# Fitting a minibinder to a Dothideomycetidae SRPBCC protein

The site on this SRPBCC family protein from Dothideomycetidae posed a problem of mixed chemistry. Methionines, leucines and aromatic rings lay beside charged side chains and backbone polar groups, so a binder had to cover greasy surface without depriving polar atoms of partners. All structures and binding outcomes here were computed, and none was measured experimentally.

Target, possibly one domain of the protein: MVHIHTQTEIAASPEKVREIFLDFAKLSEWHKTVFKEIHYAPGKTSPDVGDKLKVIGEGMTFEPIVVENSAQKFAWIGSLPYIFTGVHAYHFRHSQENPGNTTFVQEENFSGLLSFLMWTSMGSRTKAGFEKINADLKARAESS

Starting 82-residue minibinder: PPLFKFFLIAVLEALEFLLERDPGAVEEVIKALESLAKRVSKNDDGEGREARREVRQAVREIEEDPDNGEEALRRLRRSLSQ

A model of the two together, with the target as the first chain:
Amino acid sequence: MVHIHTQTEIAASPEKVREIFLDFAKLSEWHKTVFKEIHYAPGKTSPDVGDKLKVIGEGMTFEPIVVENSAQKFAWIGSLPYIFTGVHAYHFRHSQENPGNTTFVQEENFSGLLSFLMWTSMGSRTKAGFEKINADLKARAESS
Amino acid sequence: PPLFKFFLIAVLEALEFLLERDPGAVEEVIKALESLAKRVSKNDDGEGREARREVRQAVREIEEDPDNGEEALRRLRRSLSQ
């Protein structure tokens, strides 16, 4: 099992940060690199547990399934069959350091036959992608 | 270079390692490449489509000559690194 973790402090409430992150129709207004588009399940305008999303990255498309969506956590599970499975969680935590603000946490757990080999090759690049999302979300949430 | 190419290269390195340790895993490698090809080039004007075609060509080469699988993977990885 391979685990990746990042976090950042965002000067906005967890409710606001979550609302911005989950409004996928406006994703391209604040983030254009790691994710190009995220589409809700057909006929949906929110990402409910059990929904299959379409995540269009730069040159790659994934169809993760939402496994958790609560006030402080959004998570999905995705896979490349025969290669790996990943559970990606986004946490919108109340900041202990700055009351009223958000500690935004991203974490991913990779498993599967080839996940270890991919982690040794992709770990720092994957973490850098998480950090780019963190910075872009922070900029968006704080600019209102 | 685009992030998706680094991802593809990482997958190919892992598949090369698998075949080096277990030459009998060629069928799993073909299936993994087919799965990968399905996920490439869904939203790109050119680079994604080209990479997808190269992955699919490698699949055909390995299917026609499974004993050449490790070499086909290396050639594909090097092509994507250009």

The binder's first helix lay against the target's helical residues Leu114 to Arg125, while its second reached the strand at Met60 and the stretch from Leu80 to Ile83. Each mutant was made from, and compared with, the best design so far. Mutations always refer to the binder.

## Lys42Arg and Asn43Glu

Lys42Arg with Asn43Glu left predicted affinity essentially unchanged, and neither was kept. Lys42, in the second helix, had rested on target Thr61, while loop residue Asn43 grazed Ile56, Gly57 and Gly59. Neither replacement held a steady contact, suggesting that the originals contributed little.

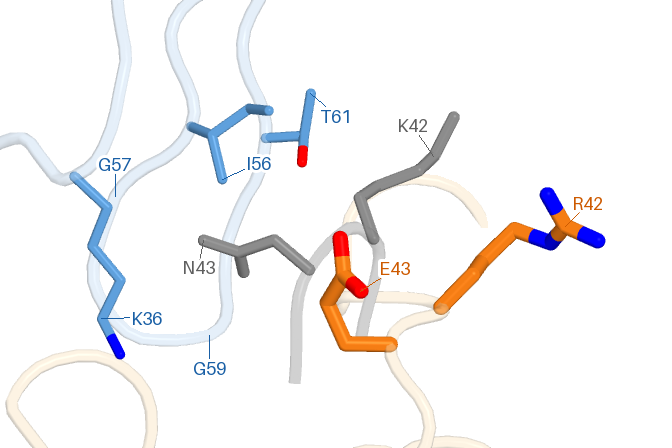
Lys42Arg and Asn43Glu near target Gly59 and Thr61, with old side chains gray, new ones orange and target residues blue. Throughout, dashed lines are the polar contacts of just the one model drawn; the discussion ignores those that don't recur across predictions.

## Ala14Val, Ala32Asp and Leu36Asp

This mutant fell far behind in the prediction and was discarded. It could not be placed reliably on the target. Binder Ala14 had met Leu114 and Leu117, Ala32 had met Ile83, and Leu36 had brushed Met60 and Leu80. Crowding by valine or burial of either carboxylate could have been responsible.

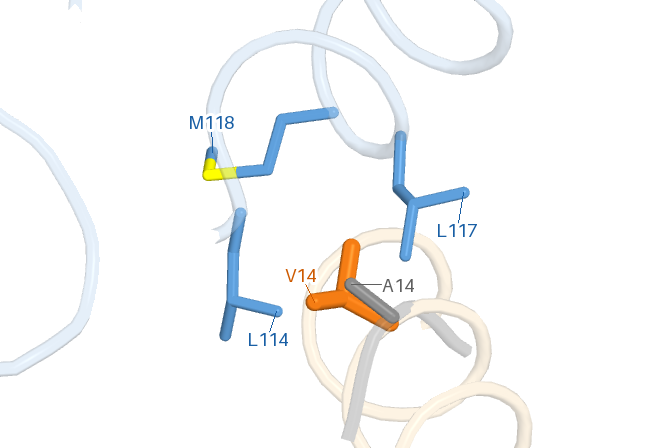
Ala14Val laid onto the earlier design's pose, beside target Leu114, Leu117 and Met118.

## Ala14His and Ser35Leu

Predicted affinity was lower with Ala14His and Ser35Leu, so both were dropped. The binding arrangement was uncertain. Histidine may have been too bulky or polar for the target leucines facing position 14, but leucine also enlarged a second-helix serine that had lightly touched target Leu80 and Pro81.

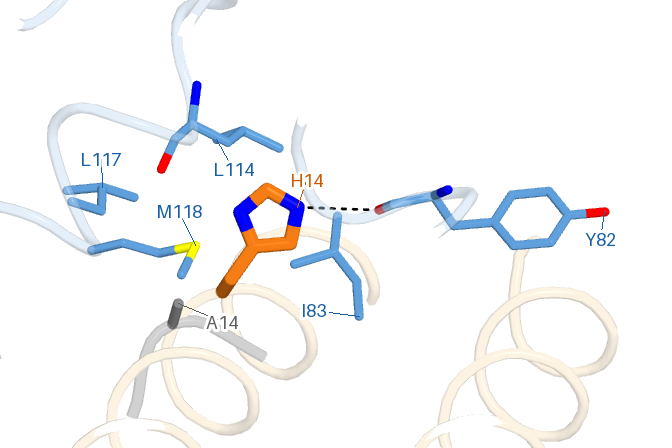
Ala14His near target Ile83, Leu114, Leu117 and Met118.

## Phe4Gln and Val40Met

Phe4Gln and Val40Met made no appreciable difference to the prediction and were not retained. In the first helix, Phe4 had covered target Glu58, Gly59 and Met60, whereas glutamine reached only Gly59. Position 40 still met Met60, and binder Arg39 lost its hydrogen bond to the Ser79 backbone. The ring at position 4 appeared dispensable, unless methionine compensated.

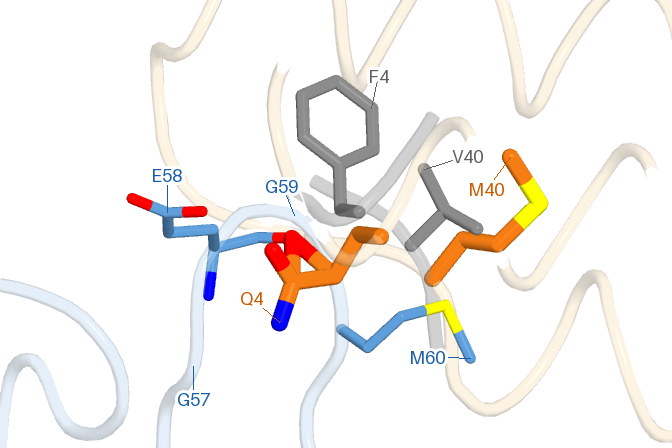
Phe4Gln and Val40Met beside target Glu58, Gly59 and Met60.

## Arg39Phe and Gly48Ala

This pair came out ahead in the prediction and became the best design so far. Phe39, in the second helix, gave up arginine's bond to target Ser79 but kept the Leu80 contact and backbone hydrogen bond with Thr61, while spreading across Met60, Thr61 and Phe62. A ring plausibly suited this largely nonpolar patch better than a charge.

Ala48, in the third helix, also reached target Gly59, so the credit could not be divided. Elsewhere, binder Ser35 gained a hydrogen bond to the Pro81 backbone, and Val40 left Met60.

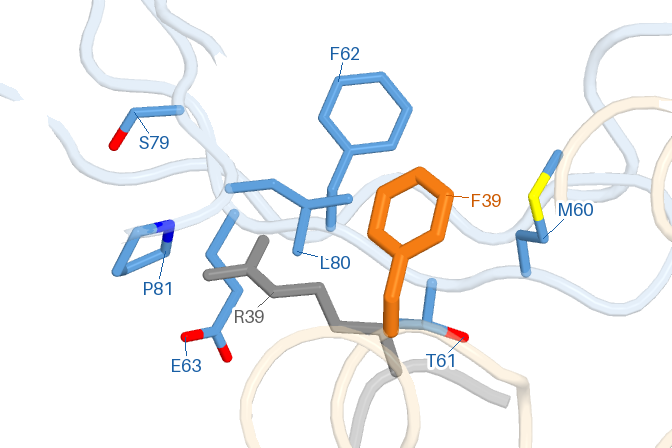
Arg39Phe among target Met60, Thr61, Phe62 and Leu80.

## Leu3Ile, Ala10Ile and Phe39Ile

These mutations made binding less likely, by the model, and were set aside. Ile39 retained target Phe62 and the Thr61 backbone bond but lost Met60 and Leu80, suggesting that it could not span the patch. Ile3 left Arg125 and only skimmed Glu58, while Ile10 added Ser121 to its Met118 and Met122 contacts. Binder Glu13 and Ser35 also lost their hydrogen bonds, leaving several possible causes.

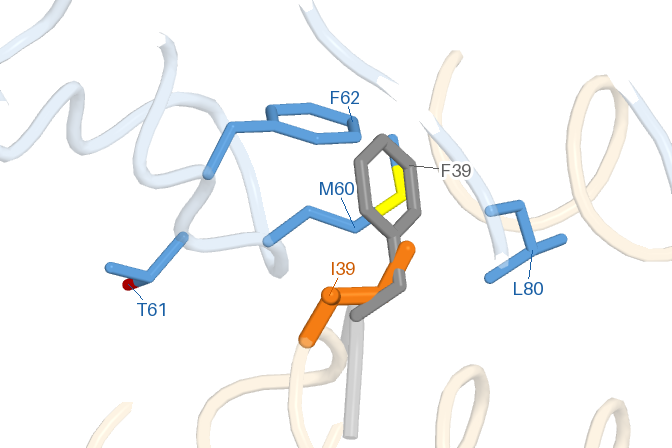
Phe39Ile beside target Met60, Phe62 and Leu80.

## Phe4Ile, Ala14Phe and Ser35Leu

Predicted affinity dropped sharply for this mutant, which was rejected. No dependable pose emerged. A ring at position 14 may have collided with target Leu114 and Leu117, and leucine could not supply Ser35's side-chain hydrogen bond to Pro81. The effect of Ile4 could not be separated from these.

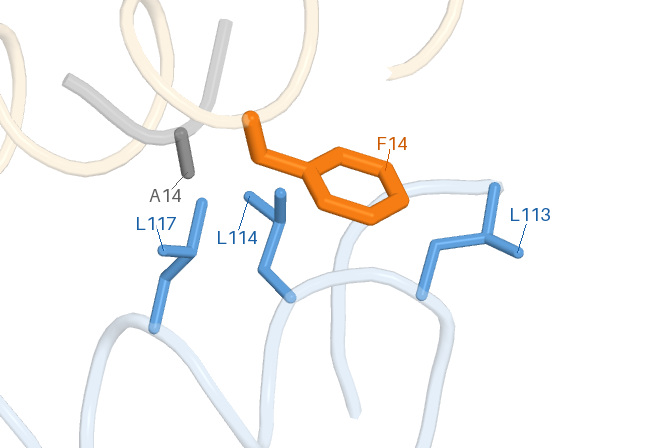
Ala14Phe beside target Leu113, Leu114 and Leu117.

## Phe4Leu and Lys42Leu

Phe4Leu with Lys42Leu gave higher predicted affinity, and both were carried forward. Leu4 kept only target Met60 from the ring's former contacts. Lys42 had by now lost steady contact, whereas Leu42 lay along Thr61, Phe62 and Glu63, possibly improving coverage of the strand.

Binder Asn43 gained a hydrogen bond to the Thr61 backbone, and Ala32 reached Tyr82. The backbone bonds from binder Phe39 and Ser41 disappeared, so this gain accompanied a rearrangement along the strand.

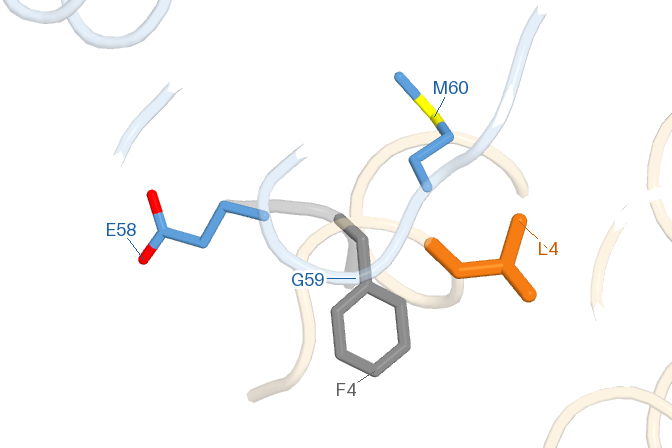
Phe4Leu beside target Glu58, Gly59 and Met60.

## Leu4Val and Phe39Asp

By the model, this mutant was much less likely to bind, and it was abandoned. Its position on the target was unresolved. Aspartate probably paid a heavy cost for shedding water where Phe39 had covered target Met60 and Leu80, although shortening Leu4 could also have weakened the hold on Met60.

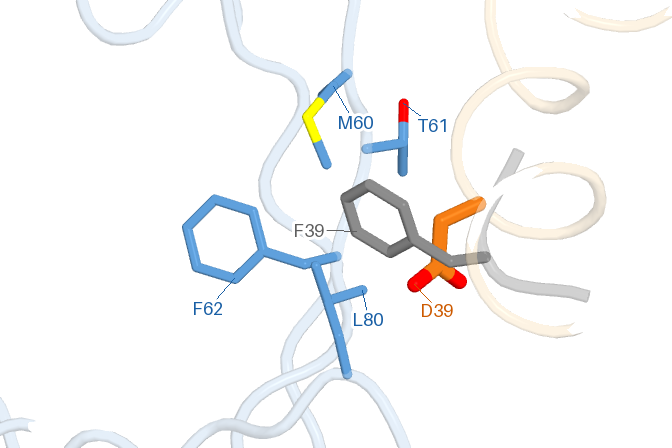
Phe39Asp near target Met60, Phe62 and Leu80.

## Ala10Ile, Glu28Lys and Phe39Tyr

The prediction put this mutant about level with the best design so far, which stood. Tyr39 preserved the contacts with target Met60 and Leu80, consistent with either aromatic ring fitting. Ile10 extended from Met122 to Met118 and Ser121, and Lys28, like glutamate, only grazed Tyr82. Binder Phe17 and Ala32 lost contact with Leu117 and Tyr82, respectively.

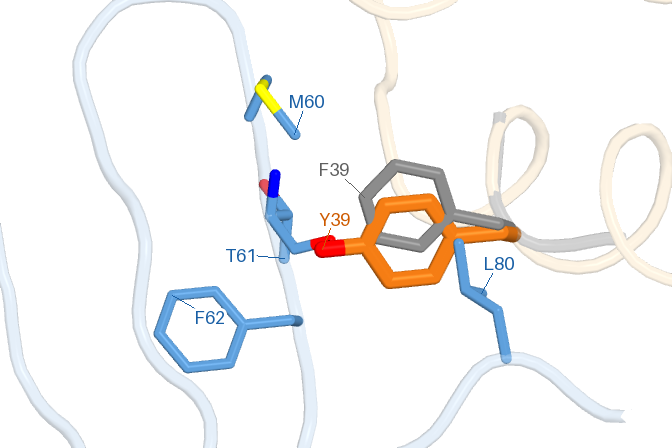
Phe39Tyr beside target Met60, Phe62 and Leu80.

## Phe6Tyr and Leu42Phe

Phe6Tyr and Leu42Phe came out behind in the prediction and were not kept. Tyr6, in the first helix, retained target Arg125 but lost Ser121 and Met122. Phe42 retained Thr61 but lost Phe62 and Glu63. Both larger side chains thus touched less of the target.

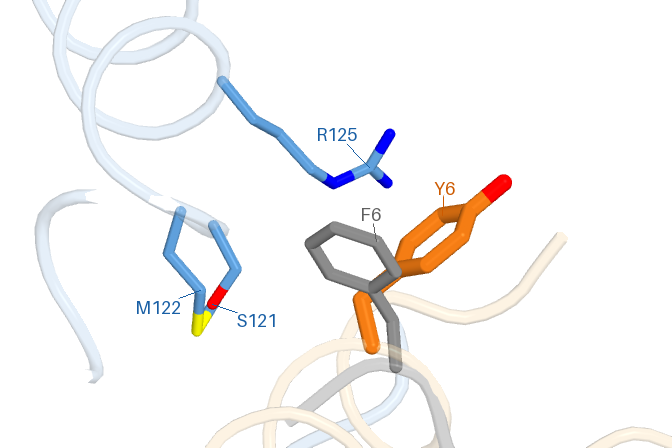
Phe6Tyr near target Ser121, Met122 and Arg125.

## Phe7Leu, Val11Leu and Ser35Lys

Far lower predicted affinity ruled out this combination. The model found no trustworthy placement. Binder Phe7 had sat among target Met60, Leu80, Phe84, Met118 and Met122, with Val11 against Ile83 and Met118. Shrinking one and enlarging the other may have spoiled the central fit, while Lys35 replaced the serine bonded to Pro81.

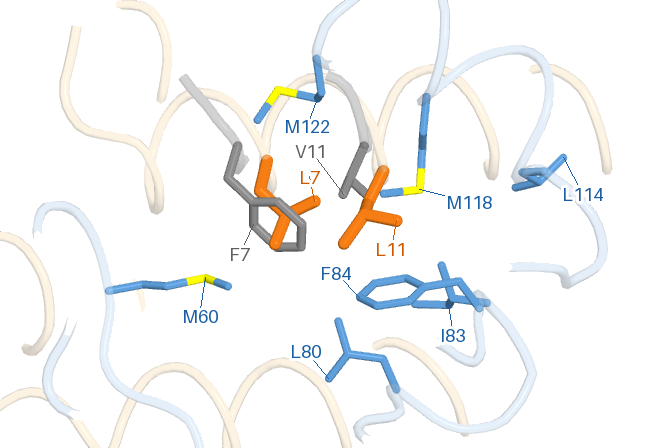
Phe7Leu and Val11Leu among target Met60, Leu80, Ile83, Phe84, Met118 and Met122.

## Phe6Tyr and Leu42Lys

Predicted affinity hardly moved with Phe6Tyr and Leu42Lys, and neither was adopted. Tyr6 again touched only target Arg125. Lys42 lay against Thr61, made a backbone hydrogen bond to it and formed a salt bridge with Glu63. This mutant differed from the earlier Tyr6 mutant only at position 42, suggesting that flexible, positive lysine suited the strand better than phenylalanine.

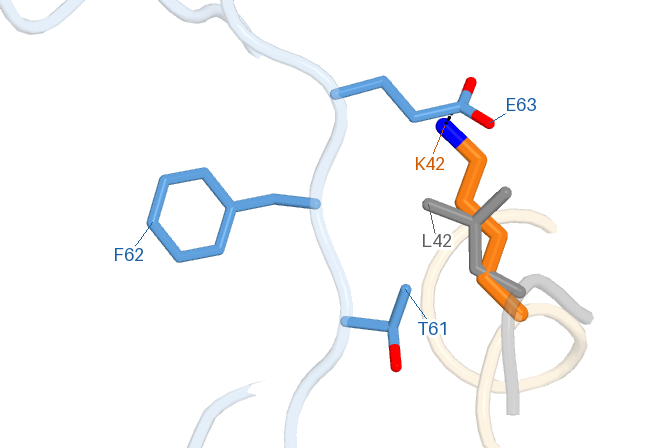
Leu42Lys beside target Thr61, Phe62 and Glu63.

## Phe6Asp and Asn43Ser

The model judged this mutant more likely to bind, making it the best design so far. Asp6 exchanged the ring's contacts with target Ser121, Met122 and Arg125 for a salt bridge to Arg125. Ser43 preserved the hydrogen bond to the Thr61 backbone, while binder Phe7 lost Met122. Charge pairing was a plausible source of the gain, though serine's share was not isolated.

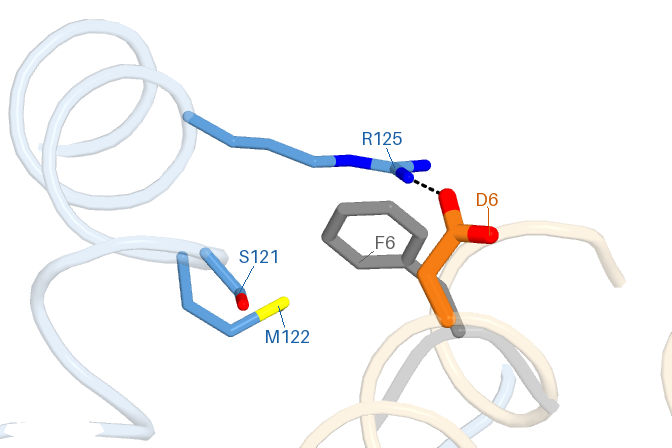
Phe6Asp beside target Ser121, Met122 and Arg125.

## Glu28Tyr, Glu50Arg and Glu54Gln

Predicted affinity rose with these mutations, and all were carried forward. Where glutamate had skimmed target Tyr82, the second-helix Tyr28 rested on Tyr82 and Leu113 and hydrogen-bonded to the Tyr82 backbone. Tyrosine's ring and hydroxyl could serve both kinds of partner. Positions 50 and 54, in the third helix, made no steady contact before or after, but might have acted through charge or helix stability. Binder Phe7 regained Met122, while Ala32 lost Ile83 and Leu42 lost Phe62.

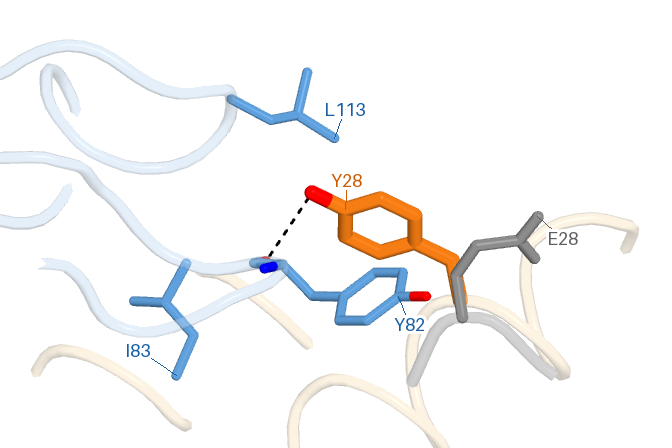
Glu28Tyr near target Tyr82, Ile83 and Leu113.

## Leu3Phe and Ala25Arg

This pair came out roughly even in the prediction and was left out. Phe3 added target Met122 to leucine's contacts with Met60 and Arg125. Binder Asp6 also reached Met122, but Phe7 lost it, suggesting that contact had merely been redistributed. Arg25, in a loop, just reached Leu113.

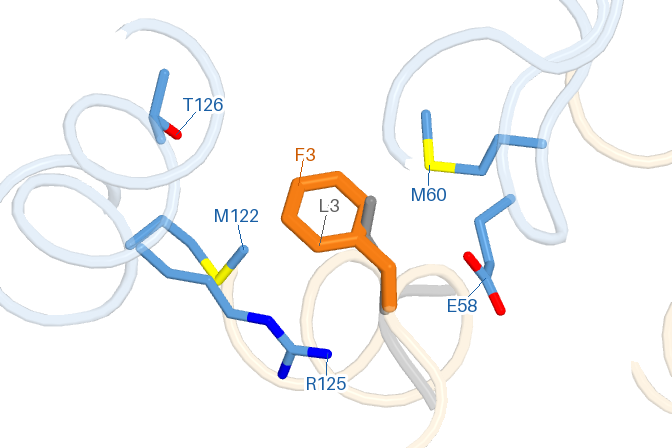
Leu3Phe near target Met60, Met122 and Arg125.

## Leu3Phe, Ala25Arg and Glu47Val

Binding was about as likely as before, by the model, so the best design so far remained. Phe3 kept target Met60 and traded Arg125 for Met122, while Arg25 again brushed Leu113. Position 47, in the third helix, held no steady contact as glutamate or valine, consistent with its apparent lack of effect.

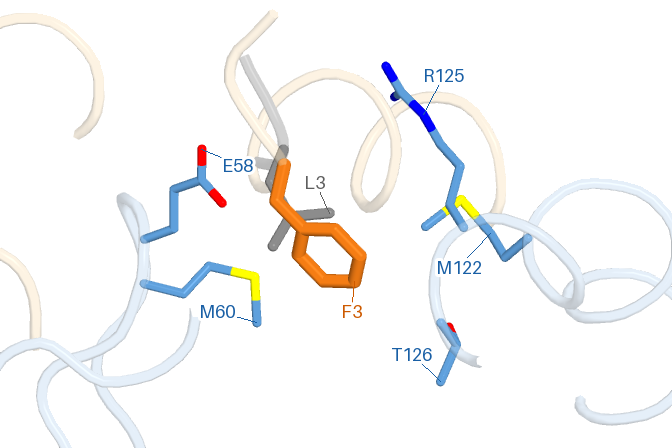
Leu3Phe in the mutant with Glu47Val, near target Met60, Met122 and Arg125.

## The resulting design

The overall best design carried Phe4Leu, Phe6Asp, Glu28Tyr, Arg39Phe, Lys42Leu, Asn43Ser, Gly48Ala, Glu50Arg and Glu54Gln. It came out far ahead of the start in the prediction, with a confidently modelled interface.

Final sequence: PPLLKDFLIAVLEALEFLLERDPGAVEYVIKALESLAKFVSLSDDGEARRARRQVRQAVREIEEDPDNGEEALRRLRRSLSQ

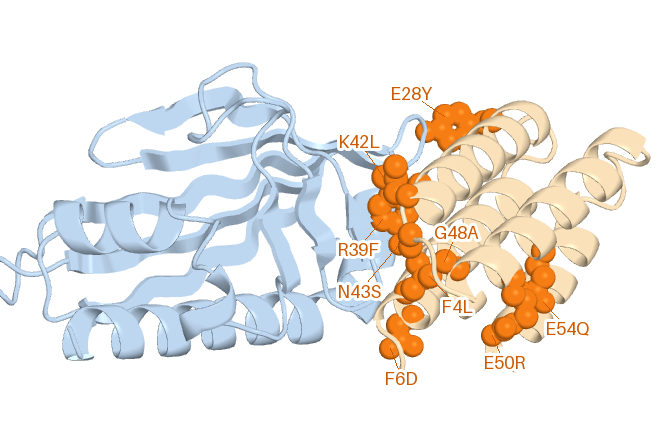
The final complex, with the target pale blue, the binder pale orange and side chains differing from the start as orange spheres.

## What the target asked of a binder

The predictions favored a nonpolar centre, with binder Phe7 among the target's methionines, Leu80 and Phe84, Val11 against Ile83 and Met118, and small Ala14 against Leu114 and Leu117. Position 39 suited phenylalanine or tyrosine over target Met60 and Leu80, and leucine sufficed at position 4.

Around this centre, the favored design paired Asp6 with target Arg125, set Tyr28 against Tyr82 and Leu113, and offered Ser35 and Ser43 to the backbone of Pro81 and Thr61. Position 42 accepted leucine or lysine along the target strand.

The predictions argued against enlarging positions 14 or 35, reshaping positions 7 and 11, placing aspartate at 32, 36 or 39, and using isoleucine at 39 or phenylalanine at 42. Because mutations came in groups, most of these preferences remained inferences about individual residues.